The target was UPF0102 protein DS2_07338 from Gammaproteobacteria.

Target sequence: MNKRQIGEQYEQAAENLLSKQGINCIARNFNCKMGEIDLICRDQNCFVFVEVRFRQQNSYGSAAATVSYAKQRKVQKAAMFFLKQQGLNIHHTEMRFDVVSFDFDVSQPNWIKSAF

Starting antibody Fv, with each chain numbered sequentially: VH: DVQLQESGPSLVKPSQTLSLTCSVTGDTDKAGAISWIRKFPGNRLEYMGYVTYSGSTNYNPSLKSRISITRDTSKNQYYLDLNSVTTEDTATYYCANFNLDYWGQGTLVTVSA VL: DIVLTQSPATLSVTPGNSVSLSCRASQSVYSALHWYQQKSHESPRLLIKFASSLESGIPSRFSGSGSGTDFTLSINSVETEDFGMYFCQQGASFPLTFGGGTKLEIK

Predicted starting complex, target first:
Amino acid sequence: MNKRQIGEQYEQAAENLLSKQGINCIARNFNCKMGEIDLICRDQNCFVFVEVRFRQQNSYGSAAATVSYAKQRKVQKAAMFFLKQQGLNIHHTEMRFDVVSFDFDVSQPNWIKSAF
Amino acid sequence: DVQLQESGPSLVKPSQTLSLTCSVTGDTDKAGAISWIRKFPGNRLEYMGYVTYSGSTNYNPSLKSRISITRDTSKNQYYLDLNSVTTEDTATYYCANFNLDYWGQGTLVTVSA
Amino acid sequence: DIVLTQSPATLSVTPGNSVSLSCRASQSVYSALHWYQQKSHESPRLLIKFASSLESGIPSRFSGSGSGTDFTLSINSVETEDFGMYFCQQGASFPLTFGGGTKLEIK
């Protein structure tokens, strides 16, 4: 599989993991000038912005540890743009930023709620 | 991949409880929460509700307190109970995963005196 | 509940021609709009998820577009196996809802 197909596989696995808890994903791969968001979901009234991380081999450190501060800020800015685009008041909108990481394959998820 | 199969009676009398079982096999990690959907005569689809891995449920308000969705994780089985049925509950009943990308074959349930 | 209105209700087409099916939501569903095909005596088959993402194993002549409230399923060069019912489904707000369907039939 190429890199795009591998990324799609892990995003699907993350969506399946969230679905076990009744978390409803409403968009994938949201892109804007501020950055991109892998999954946008709803946990009841809460928007859940999800960064999906994966590592194919153990030569690059842990997937769970790899979300840089710069990437976190890009995701946060993209989330604010998404909410503004929907006409939502950020002061009255519940949200969180989760990380779903996979070491080696899709069967080894680590889900960190409110990771940043 | 994941396989889902509905089982249960094909005929139920009015005022009785319709009870169906969804058996889930194969790659159960892809199943997620399990949903029940029904298709009425005339091709109208209605989402009935779901049960999560932990046993939490969410039901279509149109079914009020008539519906119960439960599970037995040791058997990978999920159950639909619909109380006090009428002829308007005649439909083909499906179970599916939460994302609705894997569906059972469906089972027709007729409610008739 | 979010109402999904599909049009047309019936679409007659000669194989080889292209068609577009419409789904309109009563309020924004973001990109959580999914398309299904259902042939007689079969379960629904997912074609397109999140408005435009083609499901694995679905022919590339199928495509989807739209966001918010207006969505389109397109079939480029319809084949005889494509005839049947097509439903849209929103995943944005509980309860999940389906459109009334478009029947694609041979002209």
């Amino acid at each position: 599989m190429n890199k795009r197909q591998i990324g799609e596989q892990y995003e699907q696995a993350a969506e399946n993991l969230l679905s076990k808890q009744g978390i409803n994903c409403i968009a994938r791969n949201f892109n804007c000038k501020m950055g991109e968001i892998d999954l946008i979901c709803r946990d009841q009234n809460c928007f859940v912005f999800v960064e999906v991380r994966f590592r194919q081999q153990n030569s690059y450190g842990s997937a769970a540890a790899t979300v840089s501060y710069a990437k976190q800020r890009k995701v946060q800015k993209a989330a604010m743009f998404f909410l503004k685009q929907q006409g939502l008041n950020i002061h009255h909108t519940e949200m969180r930023f989760d990380v779903v990481s996979f070491d080696f394959d899709v069967s080894q998820p680590n889900w960190i709620k409110s990771a940043f | 991949d994941v396989q889902l199969q509905e089982s249960g009676p094909s005929l139920v009398k009015p005022s009785q409880t319709l009870s169906l079982t969804c058996s889930v096999t194969g790659d159960t990690d892809k199943a997620g929460a399990i949903s029940w959907i029904r298709k009425f005569p005339g091709n109208r689809l209605e989402y009935m509700g779901y049960v999560t891995y932990s046993g939490s449920t969410n039901y279509n308000p149109s079914l009020k307190s008539r519906i119960s969705i439960t599970r037995d994780t040791s058997k990978n089985q999920y159950y639909l109970d619909l109380n006090s049925v009428t002829t308007e509950d005649t439909a083909t009943y499906y179970c599916a995963n939460f994302n609705l990308d894997y569906w059972g074959q469906g089972t027709l349930v007729t409610v008739s005196a | 509940d979010i109402v999904l209105t599909q049009s047309p209700a019936t679409l007659s087409v000669t194989p080889g021609n292209s068609v577009s099916l419409s789904c309109r939501a009563s309020q924004s569903v973001y990109s959580a709009l999914h398309w299904y095909q259902q042939k007689s005596h079969e379960s629904p088959r997912l074609l397109i998820k999140f408005a435009s993402s083609l499901e694995s194993g679905i022919p590339s002549r199928f495509s989807g577009s739209g966001s918010g409230t207006d969505f389109t399923l397109s079939i480029n060069s319809v084949e005889t196996e494509d005839f049947g019912m097509y439903f849209c489904q929103q995943g944005a707000s509980f309860p999940l809802t389906f459109g009334g369907g478009t029947k694609l039939e041979i002209k």

All structures and outcomes below are computed predictions, and none has been checked in the lab.

The first candidate combined heavy-chain G32D with light-chain K49D and scored far below the starting design, which remained the template (the best design so far). G32 had only grazed target S19 and K20, while framework residue K49 had hydrogen-bonded to target Q12 despite lying near the positive R28. An aspartate might seem a better neighbor for R28, but no reliable binding pose emerged, and either substitution could have been responsible.

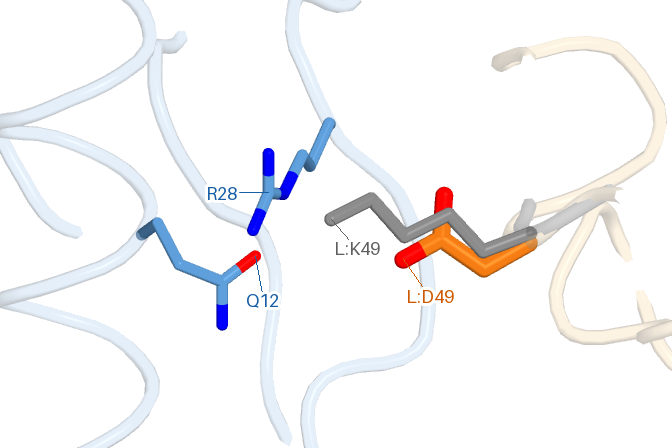
Light-chain K49D laid onto the template's pose near target Q12 and R28, with the old side chain gray, the new one orange and target residues blue. Each close-up shows one of several predicted models, with close polar atoms joined by dashes; the description keeps to bonds found in a majority of the models.

Light-chain Y30K, on its own, was predicted to bind far worse. The CDR-L1 tyrosine had rested against target I26, F47, F82 and Q86, and with lysine the complex could not be modelled confidently. This largely hydrophobic patch probably suited a broad ring much better than a flexible, charged chain.

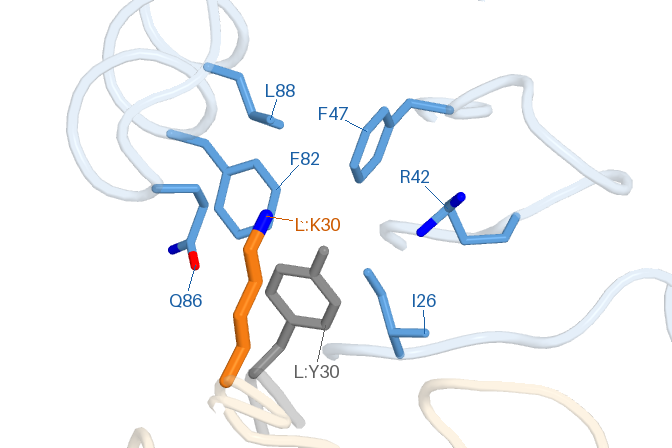
Light-chain Y30K laid onto the template's pose beside target I26, F47, F82 and Q86.

Heavy-chain T52E with light-chain A92L gave a much poorer predicted binder. T52 in CDR-H2 had packed against target Q21, and A92 in CDR-L3 had brushed target N24 and I26. Both replacements were larger, so crowding was possible, but there was no trustworthy pose to show it.

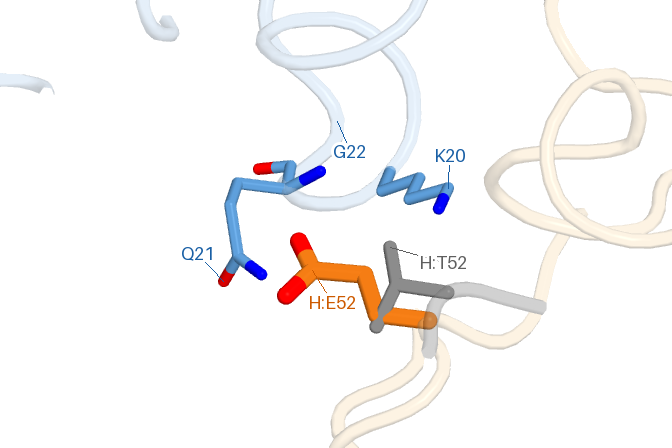
Heavy-chain T52E with target K20, Q21 and G22.

The heavy-chain pair Y53D and S54D was predicted to stabilize the complex. D53 kept the tyrosine's backbone hydrogen bond to target K20 and added packing against it, while position 54 still only skimmed target Q21. Negative charge in CDR-H2 plausibly complemented that helical lysine, although the aspartates' separate contributions were unknown. This became the template.

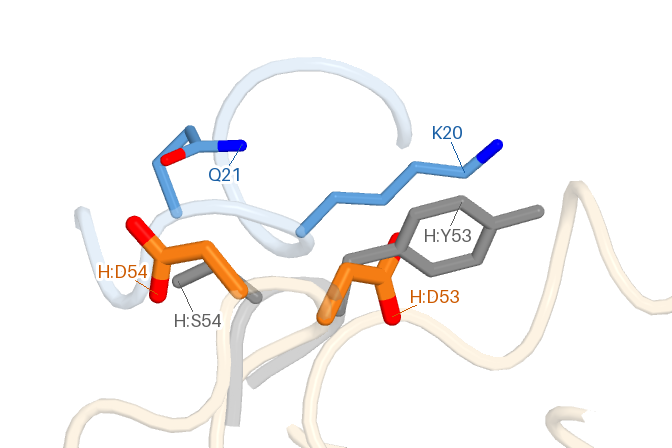
Heavy-chain Y53D and S54D with target K20 and Q21.

A candidate carrying heavy-chain D29E and F98P plus light-chain Y30N was far inferior by the score. D29 had formed a salt bridge with target K20, F98 in CDR-H3 had lain across target S19, G22, I23 and N24, and Y30 had covered the hydrophobic patch. No dependable pose remained, perhaps because two aromatic contacts were removed at once.

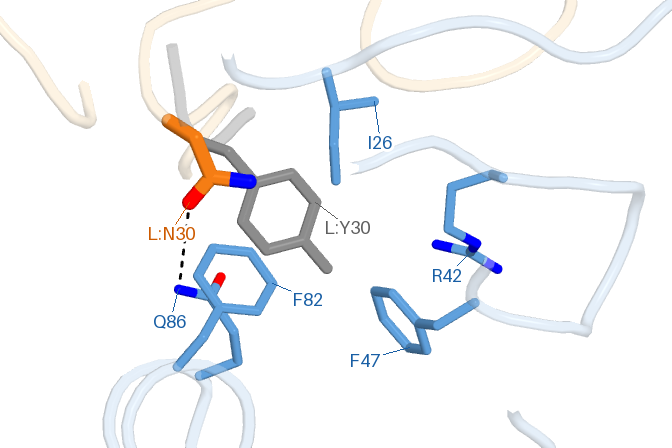
Light-chain Y30N with target I26, R42, F47, F82 and Q86.

Light-chain S31V scored about level with the template and was not kept. Valine packed against target A27 as serine had, but the backbone hydrogen bonds from light-chain positions 31 and 32 to target I26 disappeared, as did light-chain F50's contact with target E15. The contacts did not explain why these losses cost so little.

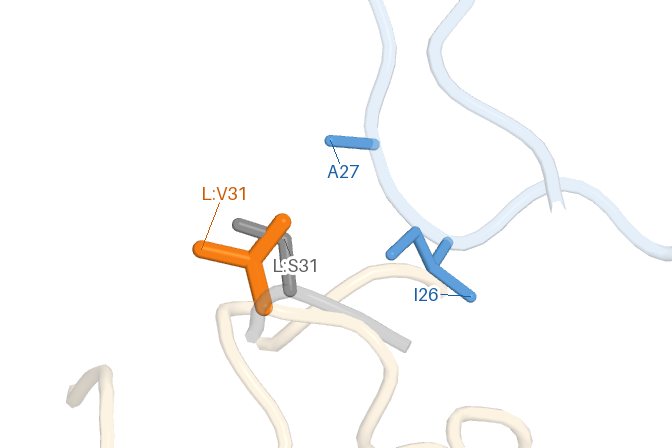
Light-chain S31V with target I26 and A27.

Together, light-chain G91Q and A92E were predicted to destabilize the complex severely. The G91 backbone had hydrogen-bonded to target N24, and A92 had lightly touched target N24, I26 and R42. The candidate had no convincing pose, possibly because CDR-L3 sat too close to the target strand to fit longer side chains.

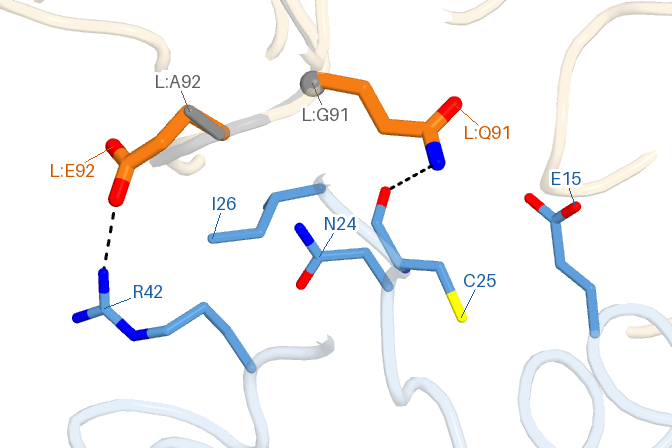
Light-chain G91Q and A92E with target N24, C25, I26 and R42.

Heavy-chain D29Y and A33L, combined with light-chain F50R, scored far below the template, with no credible pose. D29 had paired with target K20, and A33 had shared a backbone hydrogen bond with target S19. F50 in CDR-L2 had spanned target E15 and the strand from C25 to R28. Arginine there may have been repelled by R28, though losing the salt bridge or enlarging A33 could also have mattered.

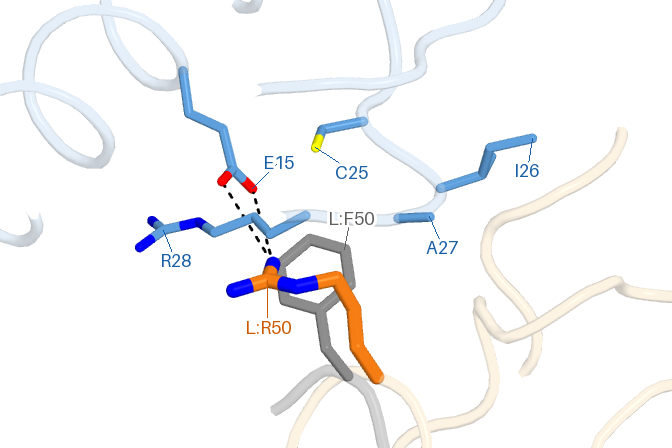
Light-chain F50R with target E15, C25, I26, A27 and R28.

Pairing heavy-chain N99G with light-chain Y30T produced a far poorer predicted binder that could not be placed reliably. N99 had made only glancing contact with target E15, N16 and S19. Given the Y30K result, loss of the ring was the likelier cause, although glycine might also have loosened CDR-H3.

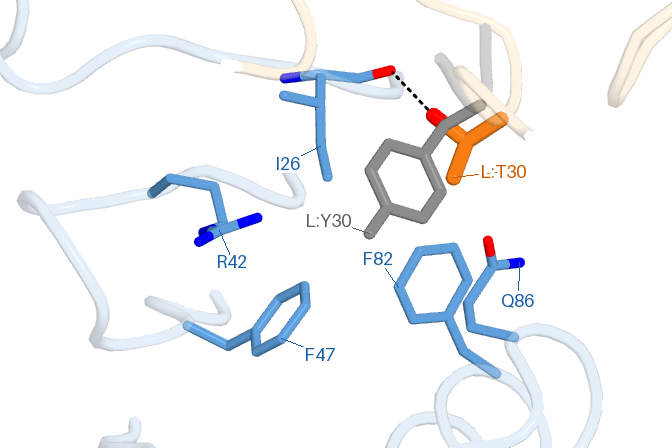
Light-chain Y30T with target I26, F47, F82 and Q86.

Heavy-chain Y50K with light-chain A92L was predicted to bind much worse, again without a settled pose. Y50 had only just reached target G22, and A92 had made its light contacts with target N24, I26 and R42. A92L had now appeared in two such candidates, which cast suspicion on it without isolating it.

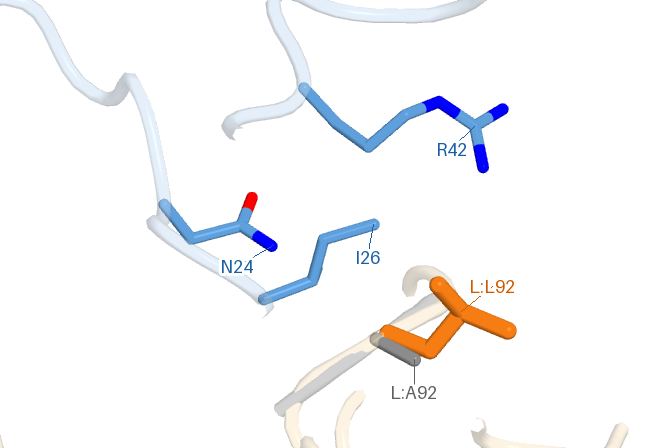
Light-chain A92L laid onto the template's pose near target N24, I26 and R42.

Light-chain S31Y was superior by the score. Tyrosine kept serine's backbone hydrogen bond to target I26 and its packing on A27, and also reached target F30 and F82. The ring apparently extended CDR-L1's coverage to aromatic surface that neither serine nor valine had packed against. The substitution was carried forward.

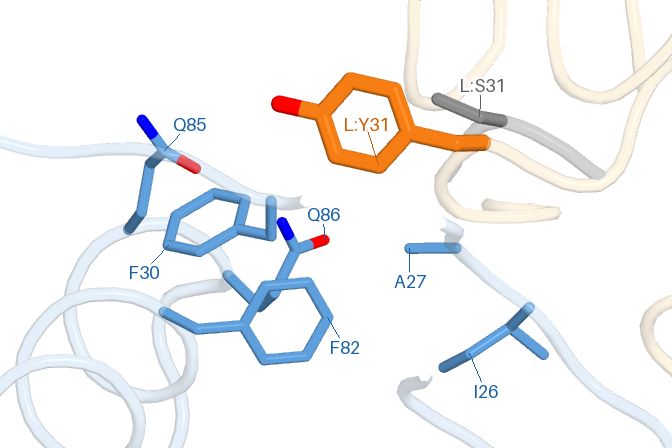
Light-chain S31Y with target I26, A27, F30 and F82.

Heavy-chain N99A with light-chain E55M scored above that template and replaced it. N99, which by then packed on target E15 and hydrogen-bonded to N16, gave way to an alanine that grazed target Q12. Position 55 had no consistent target contact before or after. Light-chain Y30 gained packing on target R42, while heavy-chain Y50 and F98 lost theirs on target G22, and D53 on K20. These shifts offered no clear reason for the gain.

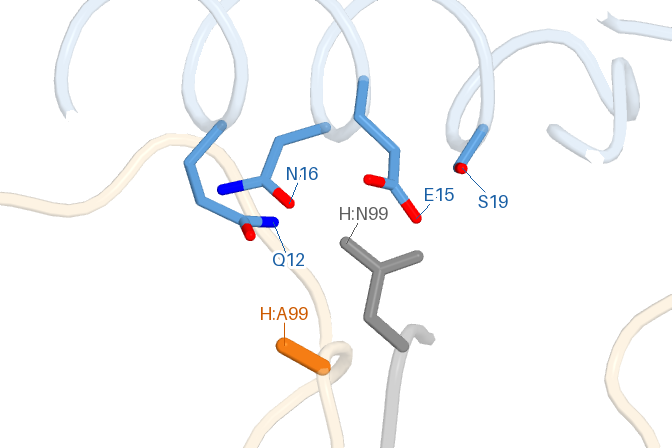
Heavy-chain N99A with target Q12, E15, N16 and S19.

With light-chain G91Y and S93L, the candidate was predicted to bind far worse. G91 had been in slight contact with target N24 and C25, and S93 with N24. No reliable pose was found, which again suggested, without proving, that this stretch of CDR-L3 had little room for bulk.

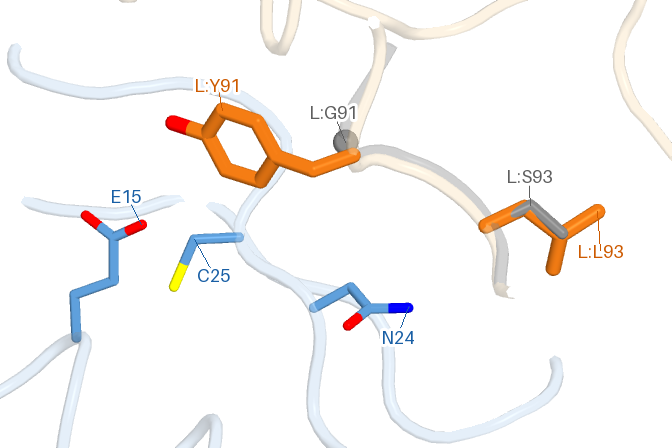
Light-chain G91Y and S93L laid onto the template's pose near target E15, N24 and C25.

Heavy-chain A31L and F98Y together with light-chain L96Y made a better predicted binder. L31 now brushed target N16, and Y98 packed on target S19 as phenylalanine had. Light-chain Y96 packed against and hydrogen-bonded to target N24, where leucine had made no lasting contact. In addition, heavy-chain Y50 gained packing and a hydrogen bond to the backbone of target S19, and D54 packed on target K20, although light-chain F50 lost target E15. The new hydrogen bonds may have helped, but no single substitution could be credited. All three entered the template.

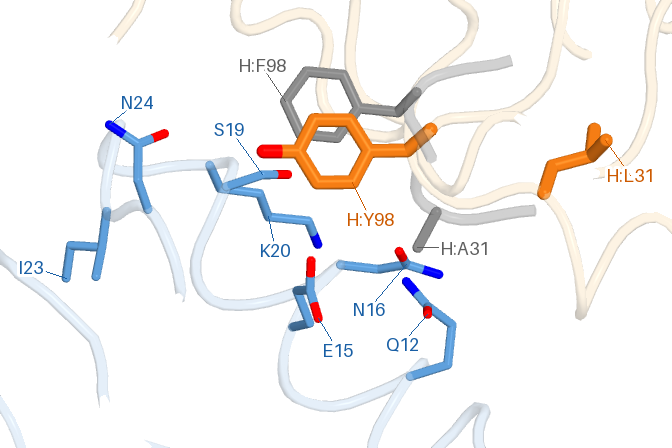
Heavy-chain F98Y and A31L with target N16, S19, K20 and N24.

Light-chain Y31F left the score essentially unchanged, so tyrosine stayed. Phenylalanine retained the backbone hydrogen bond to target I26 and the packing on A27 and F82, but lacked the hydrogen bond that Y31 made to target Q85 in this template. The ring therefore seemed to matter more than the hydroxyl.

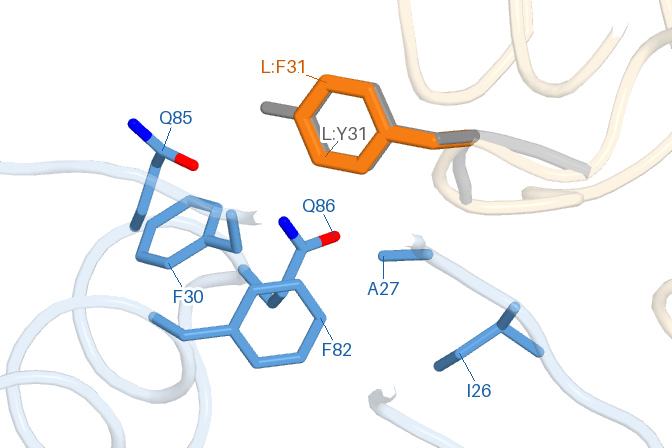
Light-chain Y31F with target I26, A27, F82 and Q85.

Heavy-chain D54A and Y98W were predicted to destabilize the complex greatly. A54 lost the aspartate's contact with target K20. W98 still packed on target S19, but heavy-chain Y50 lost both its packing and its hydrogen bond there. New packing by heavy-chain D53 on target K20 and light-chain F50 on target E15 did not compensate. The missing charge, the larger ring or both could have been responsible.

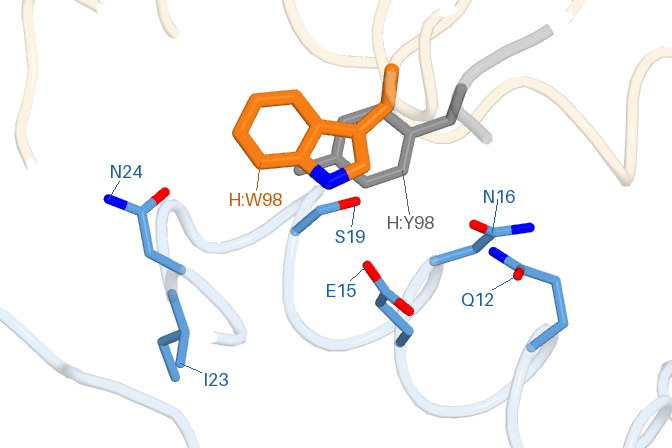
Heavy-chain Y98W with target N16, S19, I23 and N24.

A candidate with heavy-chain G32D and Y98R fell far below the template in score. D32 only skimmed target N16 and K20, and R98 still packed on target S19. However, heavy-chain Y50 again lost its hold on S19, and T52 lost its packing on target K20. Merely touching S19 from position 98 appeared insufficient when the neighboring contacts were disturbed.

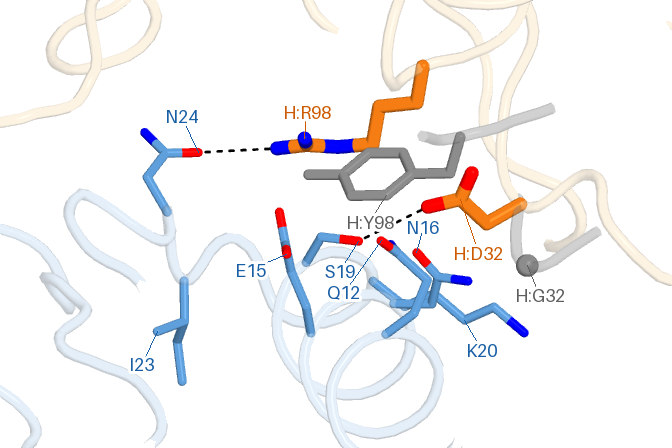
Heavy-chain Y98R and G32D with target N16, S19 and K20.

Heavy-chain D53H with light-chain K49Q was markedly inferior by the score. H53 made a backbone hydrogen bond to target K20 and packed against it, but gave up the salt bridge that D53 formed in this template. Q49 traded a hydrogen bond to target Q12 for one to R28, removing the like-charge pairing. Light-chain F50 regained target E15 and G91 its hydrogen bond to target N24, yet heavy-chain Y50 lost target S19 and D54 lost K20. The weakened grip on that helix probably outweighed any electrostatic relief.

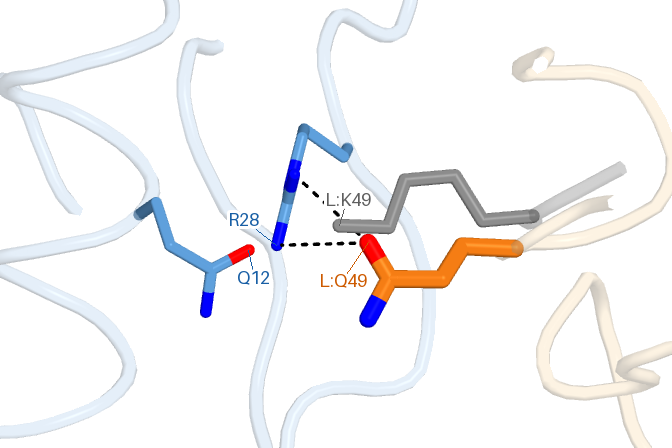
Light-chain K49Q with target Q12 and R28.

The best design overall carried heavy-chain A31L, Y53D, S54D, F98Y and N99A with light-chain S31Y, E55M and L96Y. It was predicted to bind far better than the starting Fv, and its interface was modelled with confidence.

Final sequences: VH: DVQLQESGPSLVKPSQTLSLTCSVTGDTDKLGAISWIRKFPGNRLEYMGYVTDDGSTNYNPSLKSRISITRDTSKNQYYLDLNSVTTEDTATYYCANYALDYWGQGTLVTVSA VL: DIVLTQSPATLSVTPGNSVSLSCRASQSVYYALHWYQQKSHESPRLLIKFASSLMSGIPSRFSGSGSGTDFTLSINSVETEDFGMYFCQQGASFPYTFGGGTKLEIK

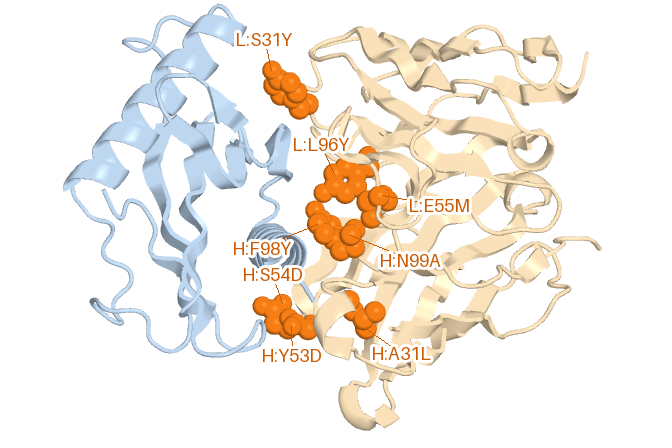
The whole final complex, with the target pale blue, the binder pale orange and side chains that differ from the start shown as orange spheres.

Against this target, the predictions favored aromatic side chains over the strand around target I26 and the neighboring F47 and F82. The clearest single-substitution evidence supported tyrosine at light-chain 30 and tyrosine or phenylalanine at light-chain 31. In the best design, the backbones of light-chain 31 and 32 hydrogen-bonded to I26, light-chain F50 covered target C25 to R28, and light-chain Y96 engaged target N24.

On the target's helix, they favored acidic residues at heavy-chain 53 and 54 beside K20, tyrosines at heavy-chain 50 and 98 against S19, and alanine at heavy-chain 99 near Q12. Every candidate that lost Y50's hydrogen bond to S19 scored far lower.

The changes to avoid were small polar or charged replacements for light-chain Y30, added bulk at light-chain 91 to 93, tryptophan or arginine at heavy-chain 98, and removal of the CDR-H2 aspartates. Replacing light-chain K49 also never paid off, despite its proximity to target R28. Apart from Y30K, these cautions came from combined substitutions, so they were less certain for any one position.